Student: The target is a bacterial putative pterin-4-alpha-carbinolamine dehydratase: MTRPQIPDTAIPDGWTRDGDAIARRFTFANFSQAWGFMSRVALLAEAADHHPDWRNVWNRVDIRLTTHDAGGLTAKDTDLARAINDLKDDHRT

The starting nanobody, numbered sequentially along its chain, is: QVQLVESGGGSAQPGGSLRLSCAVSGSTDSIELAGWFRQAPGKQRELVARIARAGGLTNYADSVKGRFTISRDNGWNTVYLQSNSLKPEDSAVYYCNVNTVDDATGGISEYWGQGTQVTVSS

Modelled complex:
């Protein structure tokens, strides 16, 4: 069975390929802003039924997306990454 | 305070349709996620459908995929559930649900409506 293939051109801006995943670091002015961003990502993950592997250290949020049962990247990963990017662009409102 | 009021419930024949509406008022925080849940007598409340503000991502319970569609108006003042090809097992009280995020604290709040009864004849 062939694995799902996501070409590099389908990886959203700011995300980089990291083995069988894509990853992005987000940096904020303080913890409250980082936490608010994470709260919005959590709700996106609920809507997508697809959840990140992530960590937060004070103002920094590192997010890693992959589809474990596919053994790599699928459209679920790139769709969620793109929605997360939309959050970053909107957070100033 | 956020208030959710469901409407559009009622009786339907098998194969029929109902359009549920959830009027959302009083929110000062951003609505980031909205959904419909349902509960039949003697059963646990279950997810029917969800829709996110960012990305427009949606999720549906397997039992309603292809039959039900969640949507909302541009202002997130109303959340809809178009319920087509209704079956007797769709009979339940349907609840609207929203999550908001407080911009100052990042806190998530969850709100529920009072529910609207949907009854599909057997």
């Amino acid at each position: 069975m062939t694995r799902p293939q996501i070409p590099d051109t389908a990886i959203p801006d700011g995300w980089t390929r990291d083995g069988d995943a894509i990853a992005r670091r987000f940096t904020f002015a303080n913890f409250s802003q980082a936490w608010g961003f994470m709260s919005r990502v959590a709700l996106l993950a609920e809507a997508a039924d697809h959840h990140p592997d992530w960590r937060n250290v004070w103002n920094r949020v590192d997010i890693r997306l992959t589809t474990h049962d596919a053994g790599g990247l699928t459209a679920k990963d790139t769709d969620l990454a793109r929605a997360i990017n939309d959050l970053k662009d909107d957070h100033r409102t | 305070q956020v208030q959710l009021v469901e409407s559009g419930g009622g009786s339907a024949q098998p194969g029929g349709s109902l359009r549920l509406s959830c009027a959302v008022s009083g929110s000062t925080d951003s609505i980031e996620l909205a959904g419909w849940f349902r509960q039949a007598p003697g059963k646990q409340r279950e997810l029917v459908a969800r829709i996110a503000r960012a990305g427009g991502l949606t999720n549906y319970a397997d039992s309603v995929k292809g039959r039900f569609t969640i949507s909302r108006d541009n202002g997130w003042n109303t959340v809809y559930l178009q319920s087509n090809s209704l079956k007797p097992e769709d009979s339940a009280v349907y609840y609207c649900n929203v999550n908001t995020v407080d911009d100052a604290t990042g806190g998530i709040s969850e709100y529920w409506g009072q529910g609207t009864q949907v009854t599909v004849s057997s």

Tutor: Everything said about binding rests on predictions of the interface, with structures and outcomes computed rather than measured.

Student: What does Ala54→Leu do in the binder's CDR2?

Tutor: It gives a predicted gain and becomes the current lead. Alanine packed against target Leu44 and Leu87, and leucine keeps only Leu87. However, binder Arg53 gains a salt bridge to target Asp90, binder Leu57 reaches Leu44, and binder Asn59 forms a backbone hydrogen bond with Ala47. The benefit may come from how the whole loop settles.

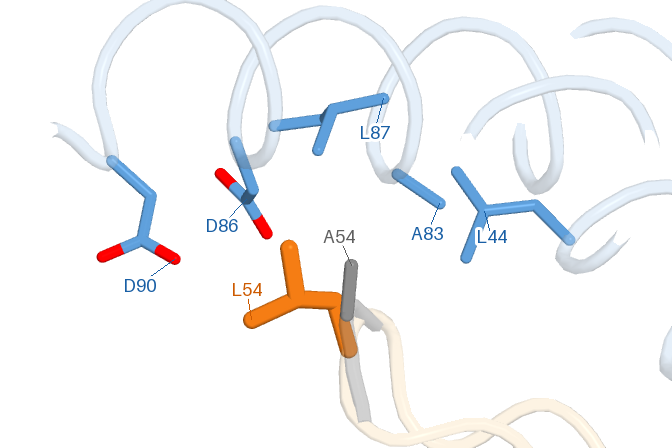
Ala54→Leu near target Leu44, Leu87 and Asp90, with the old side chain gray, the new one orange and target residues blue. Dashes in these pictures mark polar contacts in a single prediction; the text counts only contacts that most of the models share.

Student: How about Val101→Leu in CDR3?

Tutor: Computed binding drops sharply. Valine rested against target Arg40, whereas the leucine variant cannot be placed reliably on the target. The longer side chain may not fit, but there are no dependable contacts to confirm that.

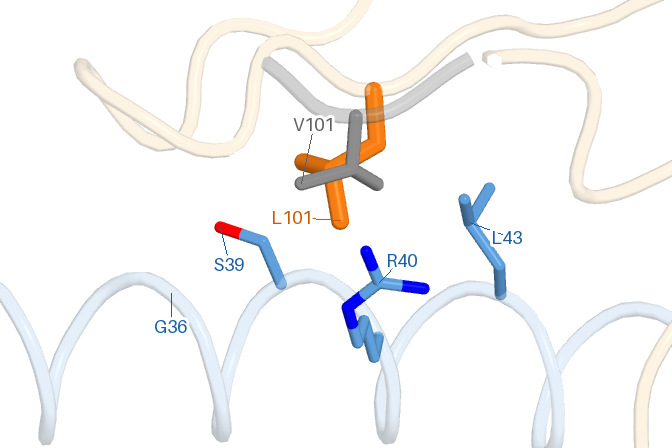
Val101→Leu beside target Ser39, Arg40 and Leu43.

Student: And Val101→Ile, which keeps valine's branching near the backbone?

Tutor: That is a predicted loss. Isoleucine touches target Ser39 and Leu43 as well as Arg40, but binder Glu32 stops packing against Arg40. The extra carbon may crowd a neighboring interaction, so Val101 stays.

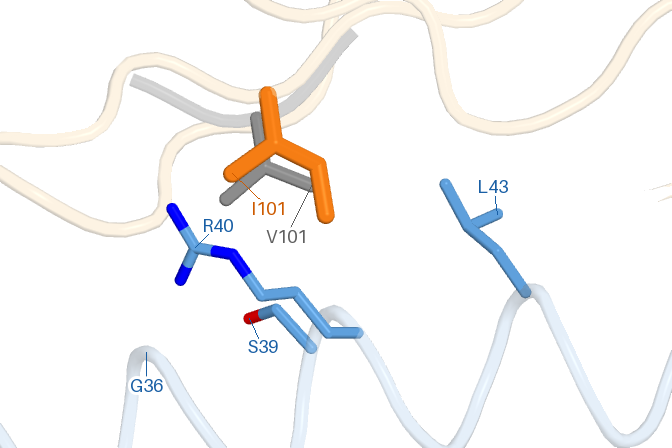
Val101→Ile with target Ser39, Arg40 and Leu43.

Student: What happens with Ser30→Asp in CDR1?

Tutor: Computed binding is essentially unchanged. Serine had no consistent contact, and aspartate only grazes target Arg40, while binder Val101 adds a backbone hydrogen bond to that arginine. The new charge seems too peripheral to matter and is not kept.

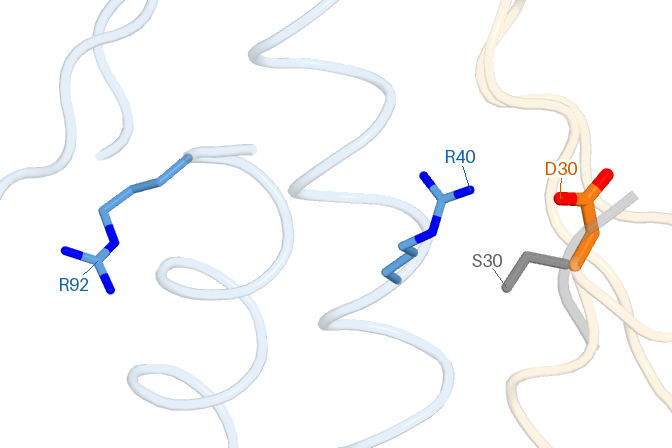
Ser30→Asp near target Arg40 and Arg92.

Student: What about Arg50→Asp in CDR2?

Tutor: The predicted loss is large. Arginine packed against target Glu46 and formed a salt bridge with it. Aspartate hardly reaches Glu46 or Ala47, and probably puts a repelling charge near the glutamate. New packing between binder Asn59 and target Ala47 does not compensate.

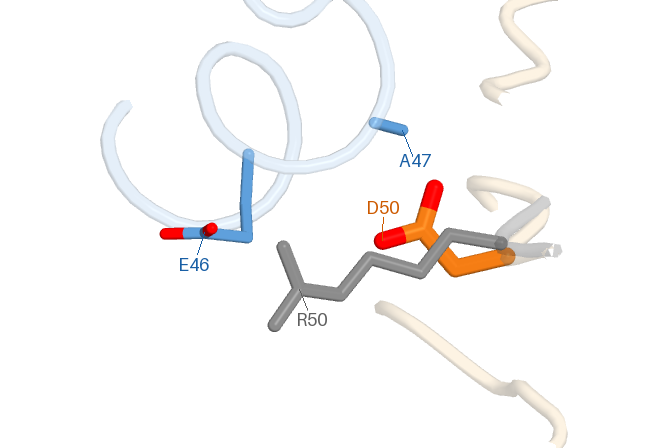
Arg50→Asp opposite target Glu46 and Ala47.

Student: Does Gly106→Ala in CDR3 change anything?

Tutor: Computed binding holds about level. Alanine preserves glycine's backbone hydrogen bond to target Ser39 and adds packing against Trp35. There appears to be room for a methyl group but little reward, and the current lead keeps glycine.

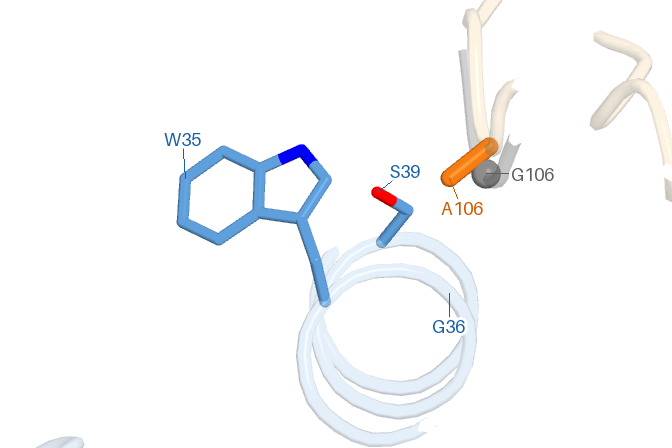
Gly106→Ala beside target Trp35, Gly36 and Ser39.

Student: How does Leu54→Ile + Val101→Met fare?

Tutor: Computed binding goes far down. The old side chains met target Leu87 and Arg40, respectively, and now no trustworthy binding arrangement emerges. Position 101 is a suspect, given its other enlargements, but this trial cannot separate the mutations.

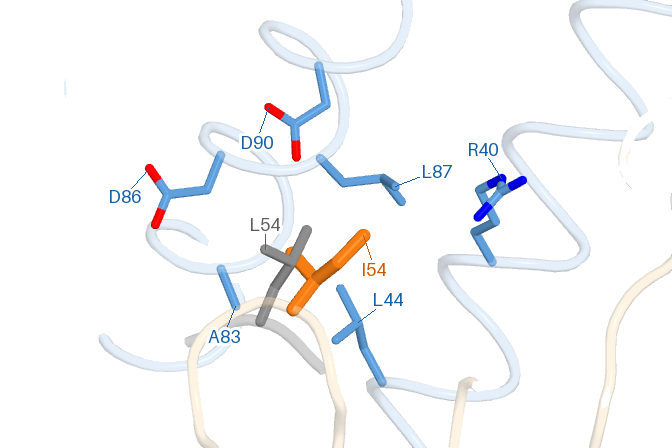
Leu54→Ile, one mutation of the pair, near target Leu44, Leu87 and Asp90.

Student: And Leu33→Tyr + Gly55→Ala, in CDR1 and CDR2?

Tutor: This pair brings a heavy predicted loss. Binder Leu33 lay against target Leu43 and Ala47, while Gly55 brushed Ala83 and Asp86. The variant's position on the target is too uncertain to interpret. Either added bulk could clash, or the loop may need glycine's flexibility.

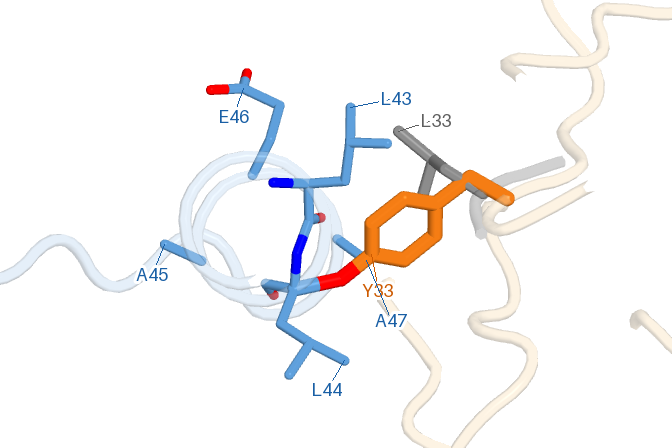
Leu33→Tyr, one mutation of the pair, beside target Leu43, Glu46 and Ala47.

Student: What comes of Leu57→Tyr + Asp103→Glu, in CDR2 and CDR3?

Tutor: There is no clear predicted change, so neither is carried forward. Tyrosine retains leucine's packing on target Leu44, Ala47 and Ala48, trading Ala83 for hydrogen bonds to the backbone of Asp79 and Leu80. Glutamate keeps aspartate's salt bridge to target Arg40 but loses the one to Arg92. Binder Asn59 also lets go of Ala47 and Asp49. Gains and losses may cancel.

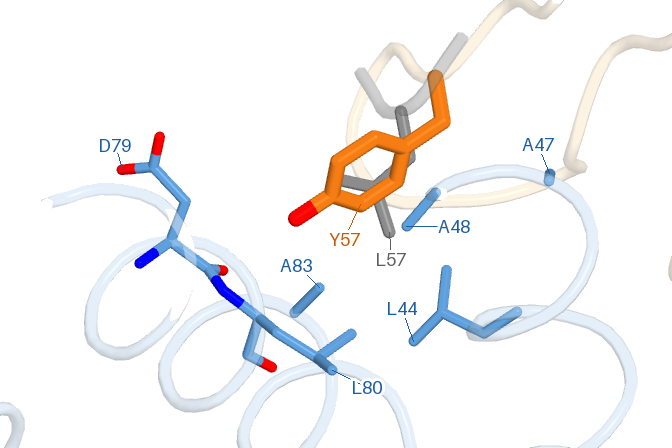
Leu57→Tyr, one mutation of the pair, among target Leu44, Ala48, Asp79 and Leu80.

Student: What does Arg53→Met do in CDR2?

Tutor: Computed binding goes down. Uncharged methionine cannot replace the salt bridge to target Asp90 and finds no stable contact of its own. Binder Leu57 also slips off target Leu44. The charge pair seems useful in the current lead.

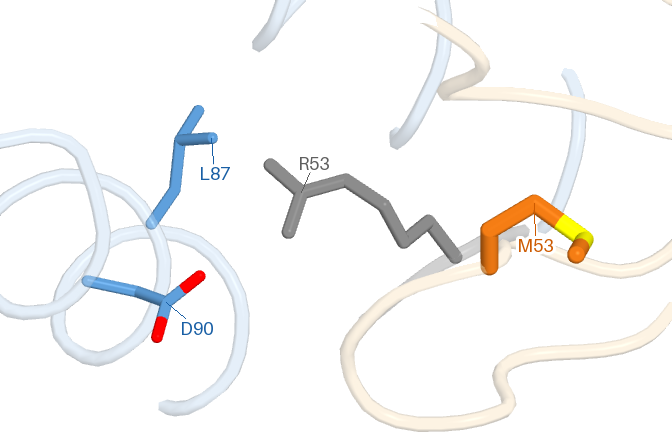
Arg53→Met near target Leu87 and Asp90.

Student: What if the mutation is Leu54→Gln?

Tutor: The result is a predicted loss. Glutamine keeps target Leu87, adds Leu44 and hydrogen-bonds to Asp90. Meanwhile, binder Arg53 loses its salt bridge to Asp90 and binder Leu57 leaves Ala48. A polar amide beside two leucines may not repay those costs.

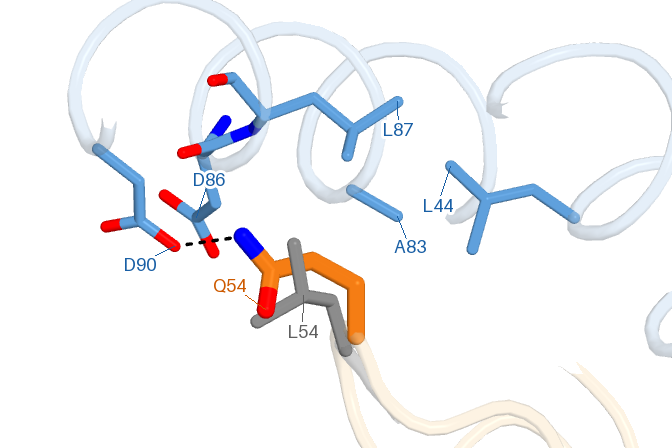
Leu54→Gln with target Leu44, Leu87 and Asp90.

Student: And Leu54→Tyr?

Tutor: Computed binding goes up, making this the current lead. Where leucine met only target Leu87, tyrosine spans Leu44, Ala83, Asp86, Leu87 and Asp90, and hydrogen-bonds to Asp90. Binder Ala52 also reaches Leu44, although Arg53's salt bridge and Asn59's contacts with Ala47 and Asp49 disappear. Since glutamine also bonded to Asp90, the broad ring probably makes the difference.

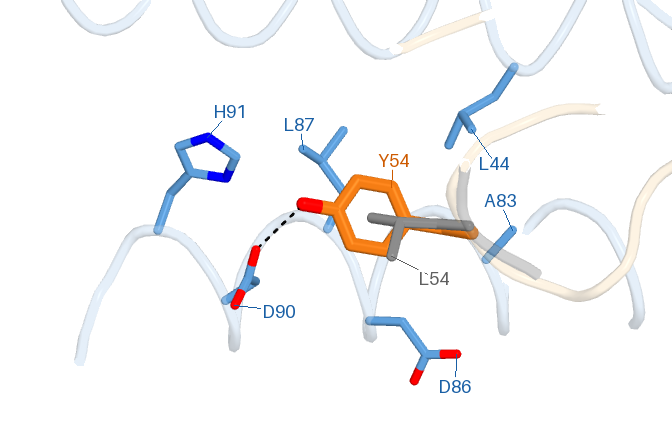
Leu54→Tyr among target Leu44, Ala83, Asp86, Leu87 and Asp90.

Student: How does Arg50→Lys compare?

Tutor: The prediction is about even, and arginine stays. Lysine preserves the salt bridge to target Glu46 and packs against Glu46 and Ala47. Set beside the aspartate trial, this suggests that a long, positive side chain matters more than which one it is.

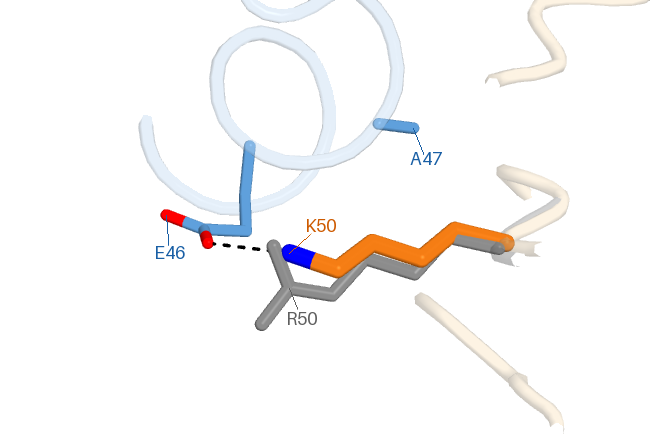
Arg50→Lys opposite target Glu46 and Ala47.

Student: What about Leu33→Phe?

Tutor: It causes a large predicted loss. Phenylalanine keeps target Leu43 and Ala47 and adds Glu46, and binder Arg50, Leu57 and Asn59 pick up contacts too. Yet binder Ala52, Tyr54 and Leu57 all lose target Leu44. The ring may wedge CDR2 away from that hydrophobic spot.

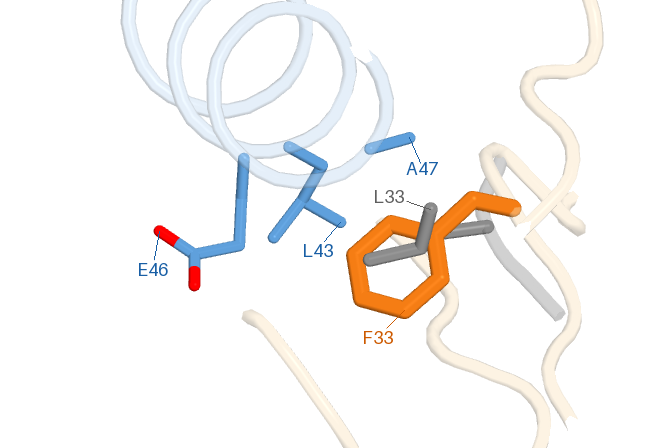
Leu33→Phe beside target Leu43, Glu46 and Ala47.

Student: What is the effect of Tyr54→Ser?

Tutor: Computed binding falls steeply. Serine still touches target Leu44 and Leu87 and hydrogen-bonds to the backbone of Ala83, but tyrosine's wide coverage and its bond to Asp90 are gone. Binder Ala52 also loses Leu44, and Leu57 loses Ala48. A hydroxyl alone seems a poor substitute for one carried on a ring.

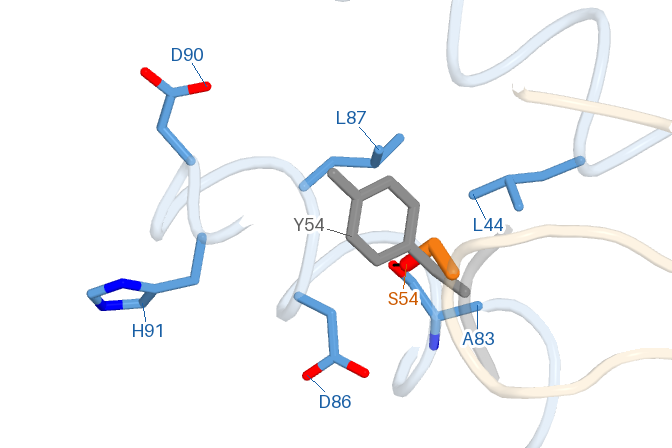
Tyr54→Ser near target Leu44, Ala83, Leu87 and Asp90.

Student: And Leu57→Tyr + Asn99→Phe, in CDR2 and CDR3?

Tutor: Together they yield a predicted gain, and both enter the current lead. Tyr57 keeps target Leu44, Ala47 and Ala48, exchanging packing on Asp79 and Ala83 for a hydrogen bond to the backbone of Leu80. Phe99 meets target Leu43 as asparagine did, but offers it a hydrophobic face.

Binder Arg50 and Asn59 gain contact with Ala47, while Leu33 loses Ala47, Ala52 loses Leu44 and Tyr54 loses Ala83. Neither mutation can take sole credit, because the earlier Tyr57 trial had a different partner mutation and a different residue at 54.

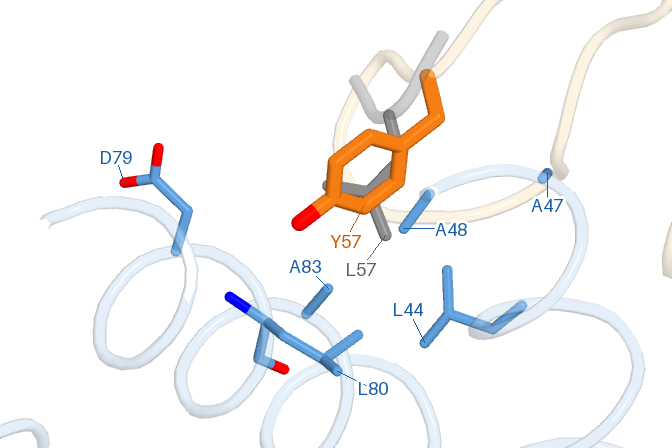
Leu57→Tyr, one mutation of the pair, with target Leu44, Ala47, Ala48 and Leu80.

Student: What does Tyr57→Arg do?

Tutor: The predicted loss is severe. Arginine forms a salt bridge with target Asp79 but gives up tyrosine's packing and its hydrogen bond to Leu80. Binder Arg50 and Asn59 lose Ala47, while Leu33 gains Glu46. One charge pair apparently cannot replace coverage of this nonpolar patch.

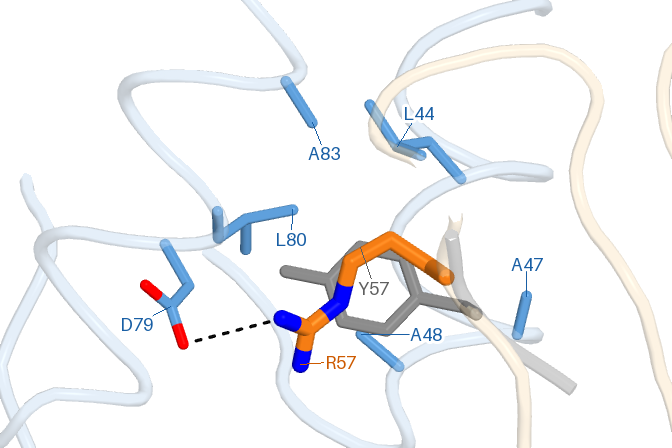
Tyr57→Arg near target Leu44, Ala47, Ala48 and Asp79.

Student: Which design comes out best overall?

Tutor: The one carrying Ala54→Tyr + Leu57→Tyr + Asn99→Phe, which has a confidently modelled interface and a large predicted gain over the start: QVQLVESGGGSAQPGGSLRLSCAVSGSTDSIELAGWFRQAPGKQRELVARIARYGGYTNYADSVKGRFTISRDNGWNTVYLQSNSLKPEDSAVYYCNVFTVDDATGGISEYWGQGTQVTVSS

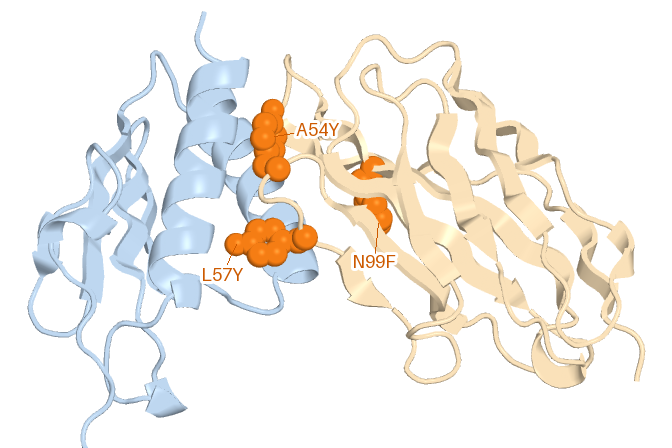
The final complex, with the target pale blue, the binder pale orange and side chains that differ from the start as orange spheres.

Student: So what does this target want from a binder?

Tutor: The predictions favor covering its helical surface around Leu43, Leu44, Ala47 and Leu87, with polar partners at the edges. At binder position 54, they favor tyrosine, which lies over target Leu87 and bonds to Asp90. They also favor Tyr57 and Phe99 as a pair, facing target Leu44 and Leu43, respectively.

Binder position 50 prefers arginine or lysine near target Glu46, although the final model shows Arg50 packing on Ala47 without the salt bridge. Acidic Glu32 and Asp103 pair with target Arg40, while Gly106 and Ile108 hold Ser39. Positions 33 and 101 do best with the original leucine and valine.

The predictions argue against a ring at 33, anything larger than valine at 101, aspartate at 50, serine or glutamine at 54, and arginine at 57. An added contact often brings no predicted gain when neighboring ones are lost.